Researcher: The site centres on a tyrosine, set on a strand of the target, a DUF971 domain-containing protein from Chloroflexota. The binder is a nanobody, and both chains are numbered sequentially, with no antibody scheme.

Target: MTTDQKQTPLDIAIDLKQSEVRIKWQDGHTSVYALDFLRKNCPCALCEEERKKAEATPMYVMSPDLANALGELDPSRPAEKVGQYALQFFWTDGHRSGIYTYAYLRQLG

Starting nanobody: QVQLQESGGGLVQPGGSLRLSCAASGSVSGIIETGWYRQPPGKQREWVATILLEGRLNYADSVKGRFAISRDNAKNTVYLQMNDLKPEDTAVYYCNAQTEYSSSWGQGTQVTVSS

In silico complex, binder last:
Amino acid sequence: MTTDQKQTPLDIAIDLKQSEVRIKWQDGHTSVYALDFLRKNCPCALCEEERKKAEATPMYVMSPDLANALGELDPSRPAEKVGQYALQFFWTDGHRSGIYTYAYLRQLG
Amino acid sequence: QVQLQESGGGLVQPGGSLRLSCAASGSVSGIIETGWYRQPPGKQREWVATILLEGRLNYADSVKGRFAISRDNAKNTVYLQMNDLKPEDTAVYYCNAQTEYSSSWGQGTQVTVSS
């Protein structure tokens, strides 16, 4: 895992009213992620497998969890930092296995 | 890349215990999480438990209090201690190791809980 200014967050804001996460990075870039976008791009092994199946097989029917993702976070505990390298989000659909590294988040936006 | 080898599966009676092992080799220094998944007969693969690089543990609700995940960094091995096993725990259990960019799956080990 490489650490550089493009992947080092200075500020992380979770805006439940606007349904988005905003990250200001050390290199001056600001990323804005819609919550439903983050949920549909969950990097956990199962969600990654679902996206790979959908890309490889046009007739594939995605699991209900990913197909119907609402992108809503638990308002009492929306997210936590994981070490110095990632965020874990706590979705109202019970999904919490995805660990979003800052490198991955920067790749997304 | 990371290669994973599961072991420890078998046939056990309800209420019994098993300990699964997942030995990792290859580019193991890039692993940020390792987890156990299972595929019951005729069903989709489902998440069971994960252990994160910094040591945080996460469990599916269906296994909390019965299963324990742990890691031996010297052996590059992650374990799943399964206690109070029930017939619904019958599945092929897979190990997955996630890096920043991708993940790797093991070949799976069969766990059968039947009387």

How do they fit together?

Modeller: Every structure and outcome here is computed, not measured. That tyrosine is target Tyr85, which lies against the binder's CDR2, as do target Val82 and Ile99. Binder Arg56 reaches target Glu80, Lys81 and Gln88. The framework and CDR3 cover a helical patch at target Ala45 and Leu46.

Researcher: Is predicted binding preserved, improved or reduced following Ile32Phe?

Modeller: Improved. In CDR1, Ile32 only grazes target Tyr85 and Thr101, whereas phenylalanine rests against both and adds target Ile99. The larger ring probably fills space beside this greasy surface. This mutant becomes the running best.

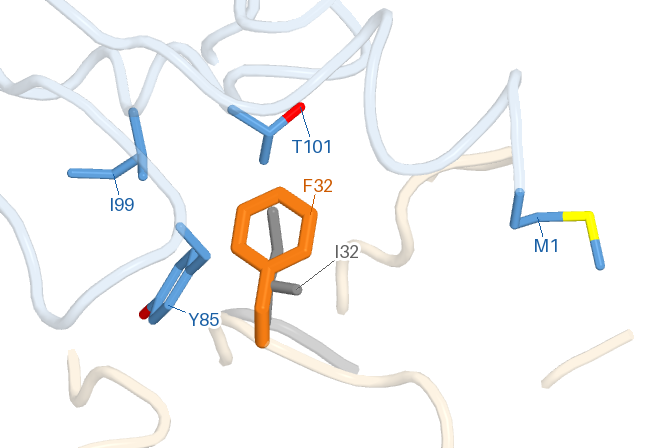
Ile32Phe near target Tyr85, Ile99 and Thr101, with the old side chain gray, the new one orange and target residues blue. In every panel, a dashed line is a polar contact in that particular model; the text goes by what most predictions agree on, which may be fewer bonds.

Researcher: What is the predicted effect of Leu52Ala/Asn58Lys/Asn96Ser?

Modeller: Negative. In the running best, Leu52 of CDR2 covers target Val82 and Ile99, Asn58 brushes target Gln88, and Asn96 of CDR3 meets target Ala45. The mutant has no reliable placement, so its contacts are unknown. Lost hydrophobic bulk may matter, but no single mutation can be blamed.

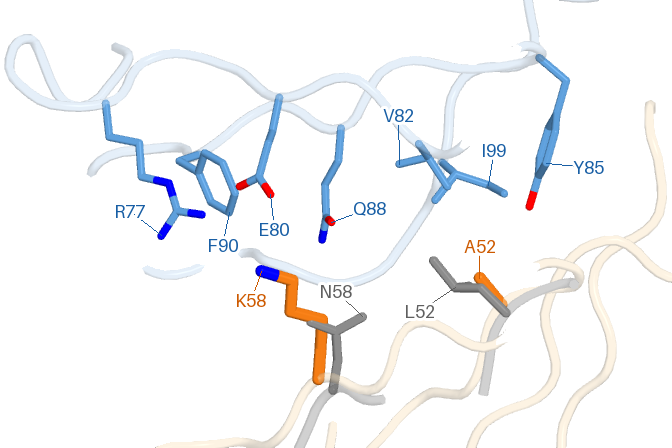
Leu52Ala/Asn58Lys, with target Val82, Tyr85, Gln88 and Ile99.

Researcher: How does Leu52Met change predicted affinity?

Modeller: It probably lowers it, so leucine stays. Methionine reaches the same target residues, Val82 and Ile99, and the contacts leave the drop unexplained.

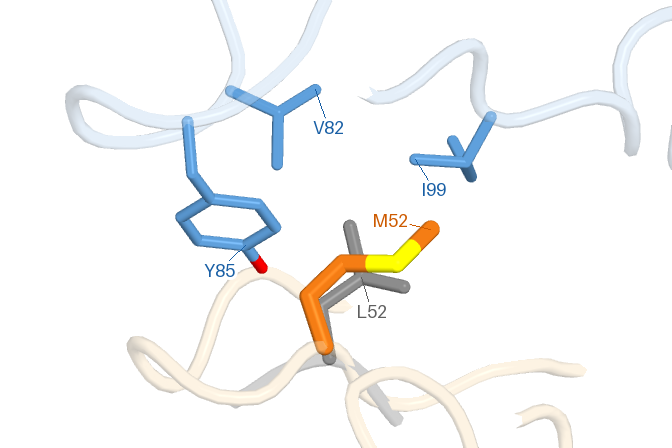
Leu52Met, with target Val82, Tyr85 and Ile99.

Researcher: Is Leu52Met/Leu53Val expected to bind more tightly or more loosely than the running best?

Modeller: More loosely. Valine keeps leucine's contact with target Tyr85, but Met52 holds only target Ile99, losing Val82. Binder Arg56 and Tyr59 lose hydrogen bonds to the target backbone at Lys81 and the target's Arg96, respectively, while binder Glu100 gains target Ala103. Methionine alone already does worse, so valine's share is unclear.

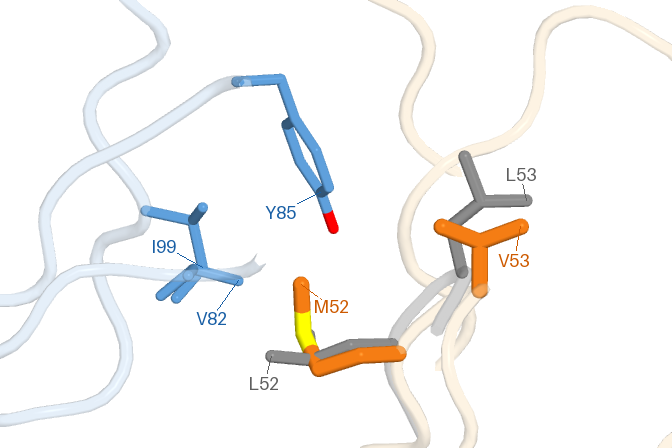
Leu52Met/Leu53Val, with target Val82, Tyr85 and Ile99.

Researcher: Does Tyr59Phe preserve, improve or reduce modelled binding?

Modeller: It preserves it. This CDR2 residue bonds to target Arg96 through its backbone, which presumably makes the hydroxyl dispensable. Binder Trp47 gains contact with target Arg96, and binder Glu54 bonds to the backbone of target Gly83, without evident benefit. Tyrosine stays.

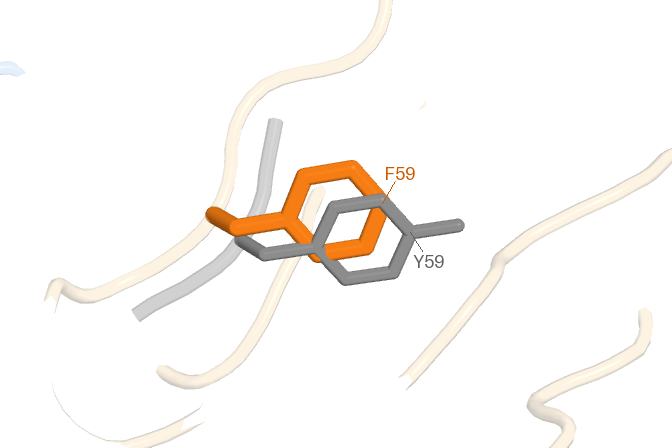
Tyr59Phe, with no target residue near enough to be drawn.

Researcher: What is the predicted effect of Leu53Ile?

Modeller: Neutral. Either isomer lies against target Tyr85. Binder Glu54 and Glu100 pick up target Tyr85 and Ala103, respectively, while binder Leu52 lets go of target Val82. Branching seems to matter little here, and the running best stands.

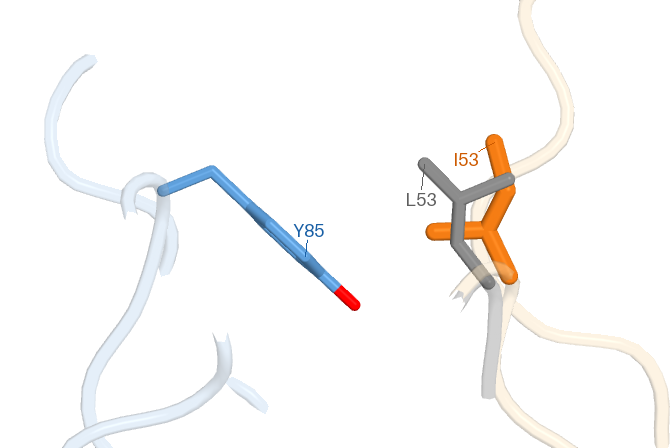
Leu53Ile beside target Tyr85.

Researcher: How does Asn58Asp change the expected affinity?

Modeller: It probably raises it. Asparagine merely skims target Gln88, but aspartate, almost the same shape, forms a salt bridge with target Arg96. That charge pairing appears to outweigh two lost contacts, binder Trp47 with target Ser97 and binder Leu52 with target Val82. Asp58 joins Phe32 in the running best.

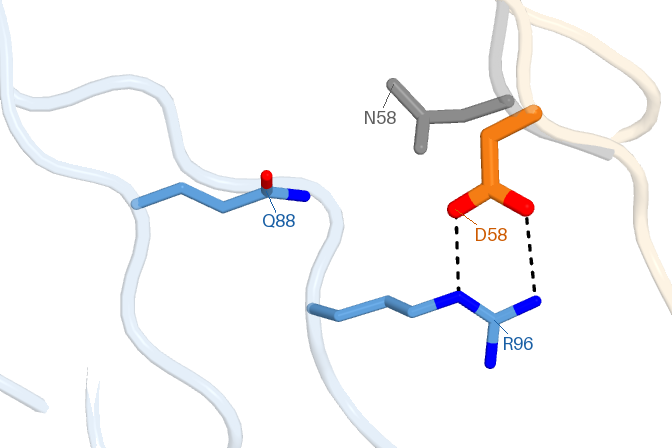
Asn58Asp, with target Gln88 and Arg96.

Researcher: Is Phe32His/Leu52Phe/Tyr59Met predicted to hold more tightly or more loosely?

Modeller: Far more loosely, and no dependable pose emerges. Beforehand, binder Phe32 covers target Tyr85, Ile99 and Thr101, Leu52 touches target Ile99, and the Tyr59 backbone bonds to target Arg96. A more polar ring at 32 or crowding at 52 could be responsible, but the three mutations cannot be separated.

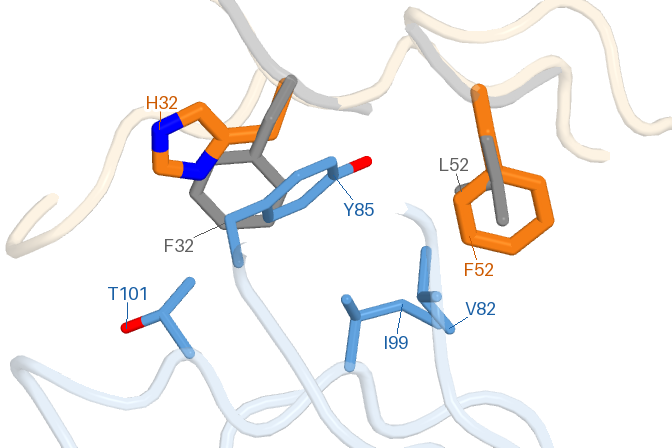
Phe32His/Leu52Phe laid onto the earlier design's pose, with target Val82, Tyr85, Ile99 and Thr101.

Researcher: Is computed binding preserved, improved or reduced with Arg56Trp/Ser103Trp?

Modeller: Improved, and both are carried forward. In CDR2, Arg56 gives up a salt bridge with target Glu80 and a hydrogen bond to Gln88, and tryptophan instead lies across target Val82, Gln88 and Ile99. In CDR3, Ser103 hardly reaches target Ala45, whereas tryptophan contacts target Cys44, Ala45 and Glu48 and bonds to the Pro43 backbone.

Neighbours shift too. Binder Asp58 gains a hydrogen bond to target Gln88, Trp47 regains target Ser97, and Leu52 replaces Leu53 against target Tyr85. Binder Asn96 loosens from target Ala45, and Gln98 loses its bond to target Pro43. Broad rings plausibly bury more surface, though neither earns the credit alone.

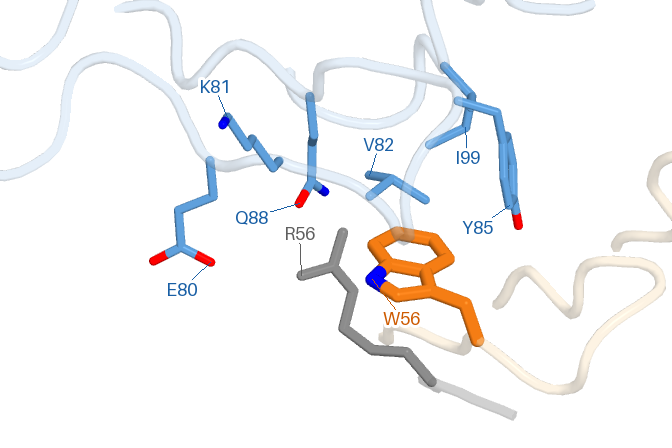
Arg56Trp, with target Glu80, Val82, Gln88 and Ile99.

Researcher: What is the modelled effect of Gln98Lys?

Modeller: Neutral. This CDR3 glutamine now only brushes target Pro43. Lysine does likewise and approaches target Glu48, but forms no salt bridge, while binder Leu52 loses target Ile99. An opposite charge nearby is apparently not enough, and glutamine stays.

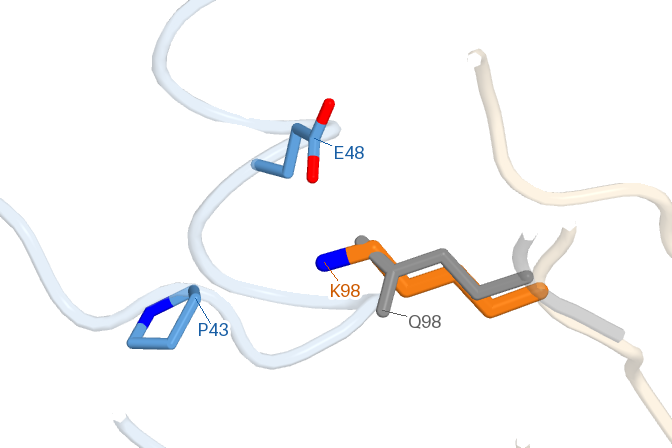
Gln98Lys, with target Pro43 and Glu48.

Researcher: What does Glu54Val do to predicted affinity?

Modeller: It probably lowers it. Both side chains at this CDR2 position lean on target Tyr85, but with valine, binder Leu52 loses target Ile99. That loss also accompanies the neutral Gln98Lys, so it is a weak explanation. Glutamate's reach or polarity may suit the tyrosine better, and it stays.

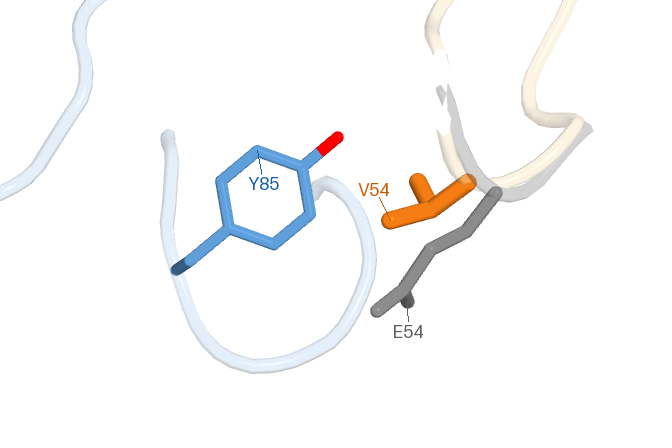
Glu54Val beside target Tyr85.

Researcher: Is Leu52Asn/Leu53Gly/Trp56Arg expected to bind more tightly or more loosely?

Modeller: Much more loosely, with no trustworthy pose. Binder Leu52 and Trp56 together cover target Val82, Tyr85, Gln88 and Ile99, while Leu53 has no lasting contact. Putting two polar side chains over this largely hydrophobic patch is a likely cause, though glycine could also slacken the loop.

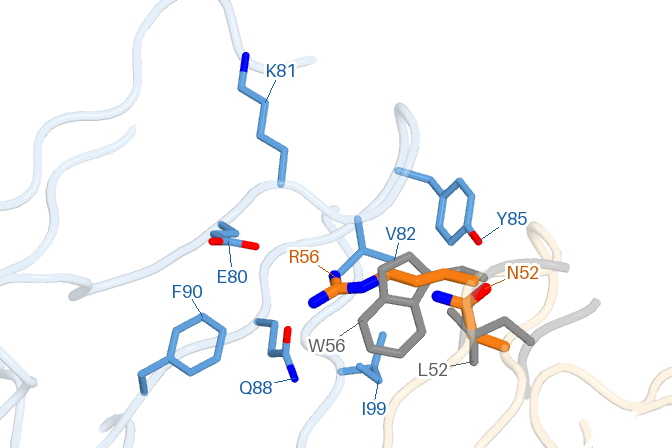
Leu52Asn/Trp56Arg laid onto the earlier design's pose, with target Val82, Tyr85, Gln88 and Ile99.

Researcher: Does Leu53Gly alone preserve, improve or reduce predicted binding?

Modeller: It preserves it. Neither leucine nor glycine holds the target steadily here. This suggests that the previous mutant suffers mainly from its mutations at 52, 56 or both. The running best keeps leucine.

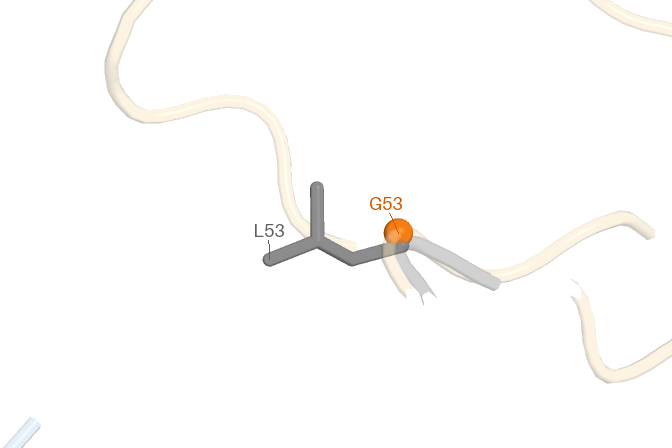
Leu53Gly, with no target residue within drawing range.

Researcher: What is the computed effect of Glu33Ile/Asp58Gln?

Modeller: Strongly negative. In CDR1, Glu33 skims target Ser97 and Ile99, and isoleucine settles against Ile99. Gln58 keeps the hydrogen bond to target Gln88 but loses the salt bridge with Arg96. Binder Phe32 and Trp47 lose target Thr101 and Arg96, respectively, while binder Tyr101 and Trp103 gain target Gln107 and Pro43. Given the Asn58Asp result, the missing charge is the natural suspect, but Ile33 may contribute.

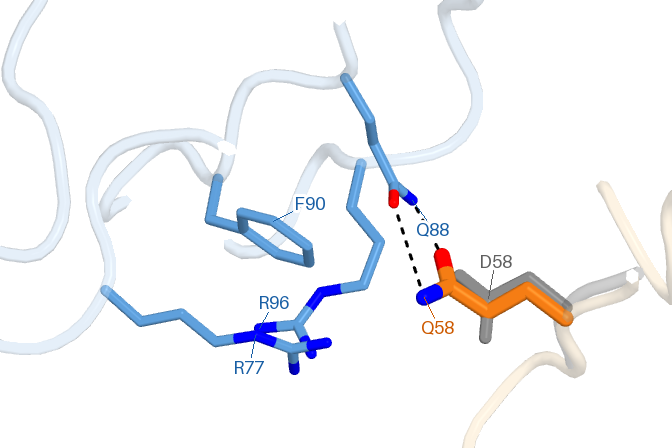
Asp58Gln, with target Arg77, Gln88, Phe90 and Arg96.

Researcher: How does Phe32His/Leu52Trp/Trp56Val change modelled affinity?

Modeller: It probably lowers it sharply. His32 trades packing against target Tyr85 and Thr101 for a backbone hydrogen bond to Tyr85. Trp52 leaves that tyrosine and takes over target Val82, Gln88 and Ile99, while Val56 retains only Val82. Binder Leu53 also bonds to and touches target Tyr85. Covering the same patch from another position seemingly does not compensate, although His32 confounds the comparison.

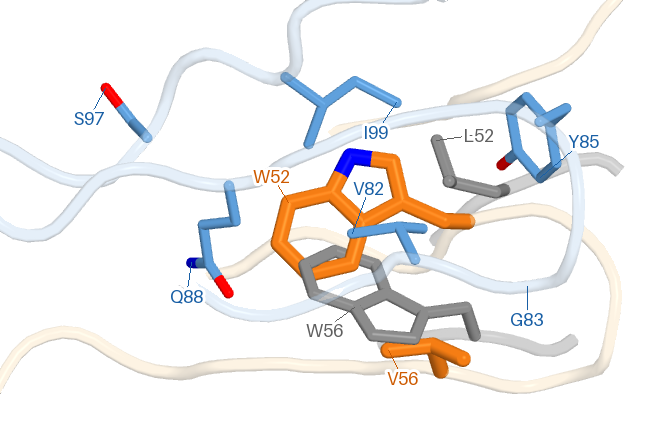
Leu52Trp/Trp56Val, with target Val82, Tyr85, Gln88 and Ile99.

Researcher: On the present running best, is Leu52Met predicted to bind more tightly or more loosely?

Modeller: Neither; it is expected to bind about as well. Methionine keeps leucine's contacts with target Tyr85 and Ile99, though binder Phe32 slips off target Tyr85 and Thr101. The earlier penalty is gone, perhaps because binder Trp56 now covers target Val82. The running best is unchanged.

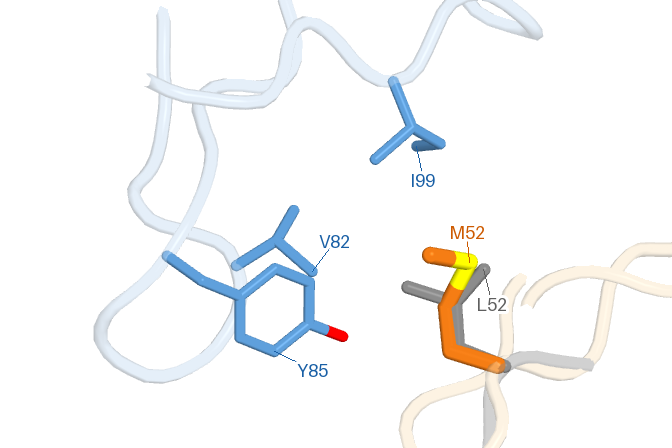
Leu52Met with target Val82, Tyr85 and Ile99 around it.

Researcher: Is predicted binding preserved, improved or reduced following Asn96Ala?

Modeller: Greatly reduced. Both side chains make only glancing contact with target Ala45. Binder Trp47 loses target Arg96, while Trp105 gains packing and a hydrogen bond with target Glu49. These contacts do not account for so large a drop. Asparagine may support the shape of CDR3, and it stays.

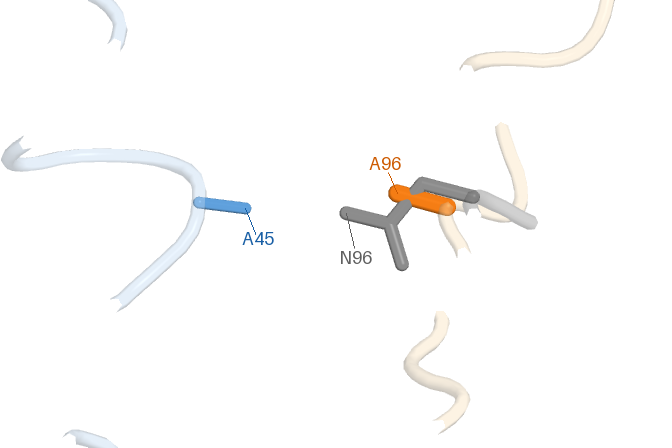
Asn96Ala beside target Ala45.

Researcher: What is the predicted effect of Leu52Met/Tyr59Leu/Tyr101Asp?

Modeller: Positive, and all three are carried forward. Met52 keeps target Tyr85 and Ile99, Leu59 keeps the backbone bond to target Arg96, and neither residue at CDR3 position 101 steadily touches the target. Binder Phe32 again loses target Tyr85 and Thr101. The contacts do not explain the gain. Since Leu52Met alone is neutral on this background, the other mutations probably contribute, singly or in combination.

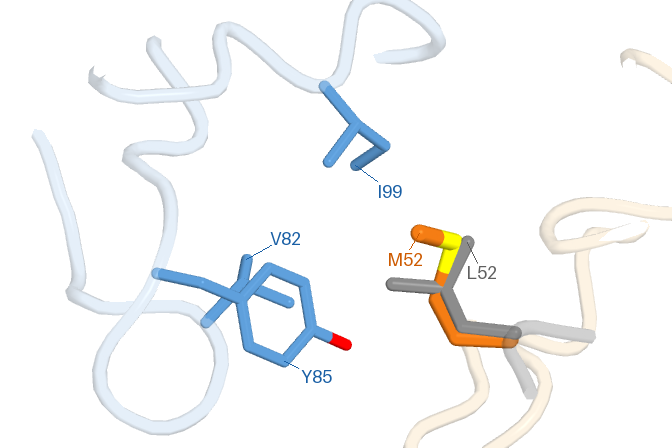
Leu52Met, shown with target Val82, Tyr85 and Ile99.

Researcher: How does Leu59Ile change the expected affinity?

Modeller: It probably leaves it unchanged. The backbone bond to target Arg96 survives, as it does with tyrosine and phenylalanine. Binder Tyr37 loses target Ala45, and binder Lys64 moves away from the like charge of target Arg77. Leucine stays.

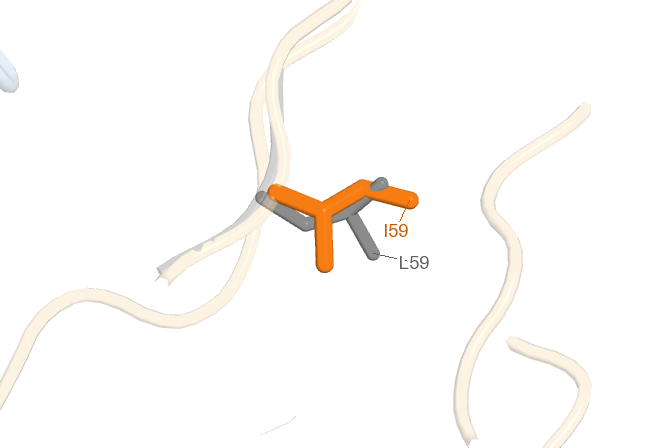
Leu59Ile, with no target residue close enough to appear.

Researcher: Which design is best overall?

Modeller: The one carrying Ile32Phe/Leu52Met/Arg56Trp/Asn58Asp/Tyr59Leu/Tyr101Asp/Ser103Trp. It is predicted to bind far better than the starting nanobody, with a confidently modelled interface.

Final nanobody: QVQLQESGGGLVQPGGSLRLSCAASGSVSGIFETGWYRQPPGKQREWVATIMLEGWLDLADSVKGRFAISRDNAKNTVYLQMNDLKPEDTAVYYCNAQTEDSWSWGQGTQVTVSS

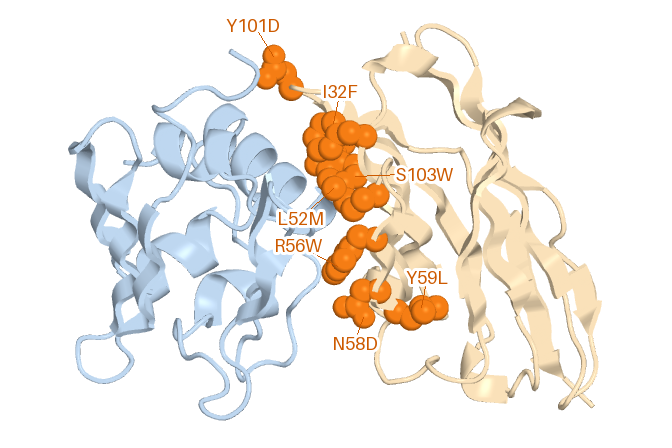
The whole final complex, with the target pale blue, the binder pale orange and side chains that differ from the start as orange spheres.

Researcher: What does this target want from a binder?

Modeller: The predictions favor hydrophobic cover over target Val82, Tyr85 and Ile99, supplied by leucine or methionine at binder position 52 and tryptophan at 56. Binder Glu54 both touches and hydrogen-bonds to target Tyr85. Phenylalanine at 32 helps when introduced, although its packing does not persist in the final model.

At target Arg96 they favor negative charge. Binder Asp58 forms a salt bridge there and also bonds to target Gln88, while framework Asp61 adds another bridge and position 59 contributes its backbone. Binder Lys64 remains near target Arg77 and Arg96, an unresolved meeting of like charges.

On the stretch from target Pro43 to Glu48, they favor broad aromatic side chains: binder Trp103, with Tyr37, Trp105 and the aliphatic part of Arg45 covering target Ala45 or Leu46 or both.

Binder positions 53, 59 and 98 tolerate some change. The predictions argue against alanine at 96 and valine at 54. On evidence from combined mutations only, they also discourage histidine at 32, small, polar or aromatic residues at 52, giving up Trp56, and removing the charge at 58.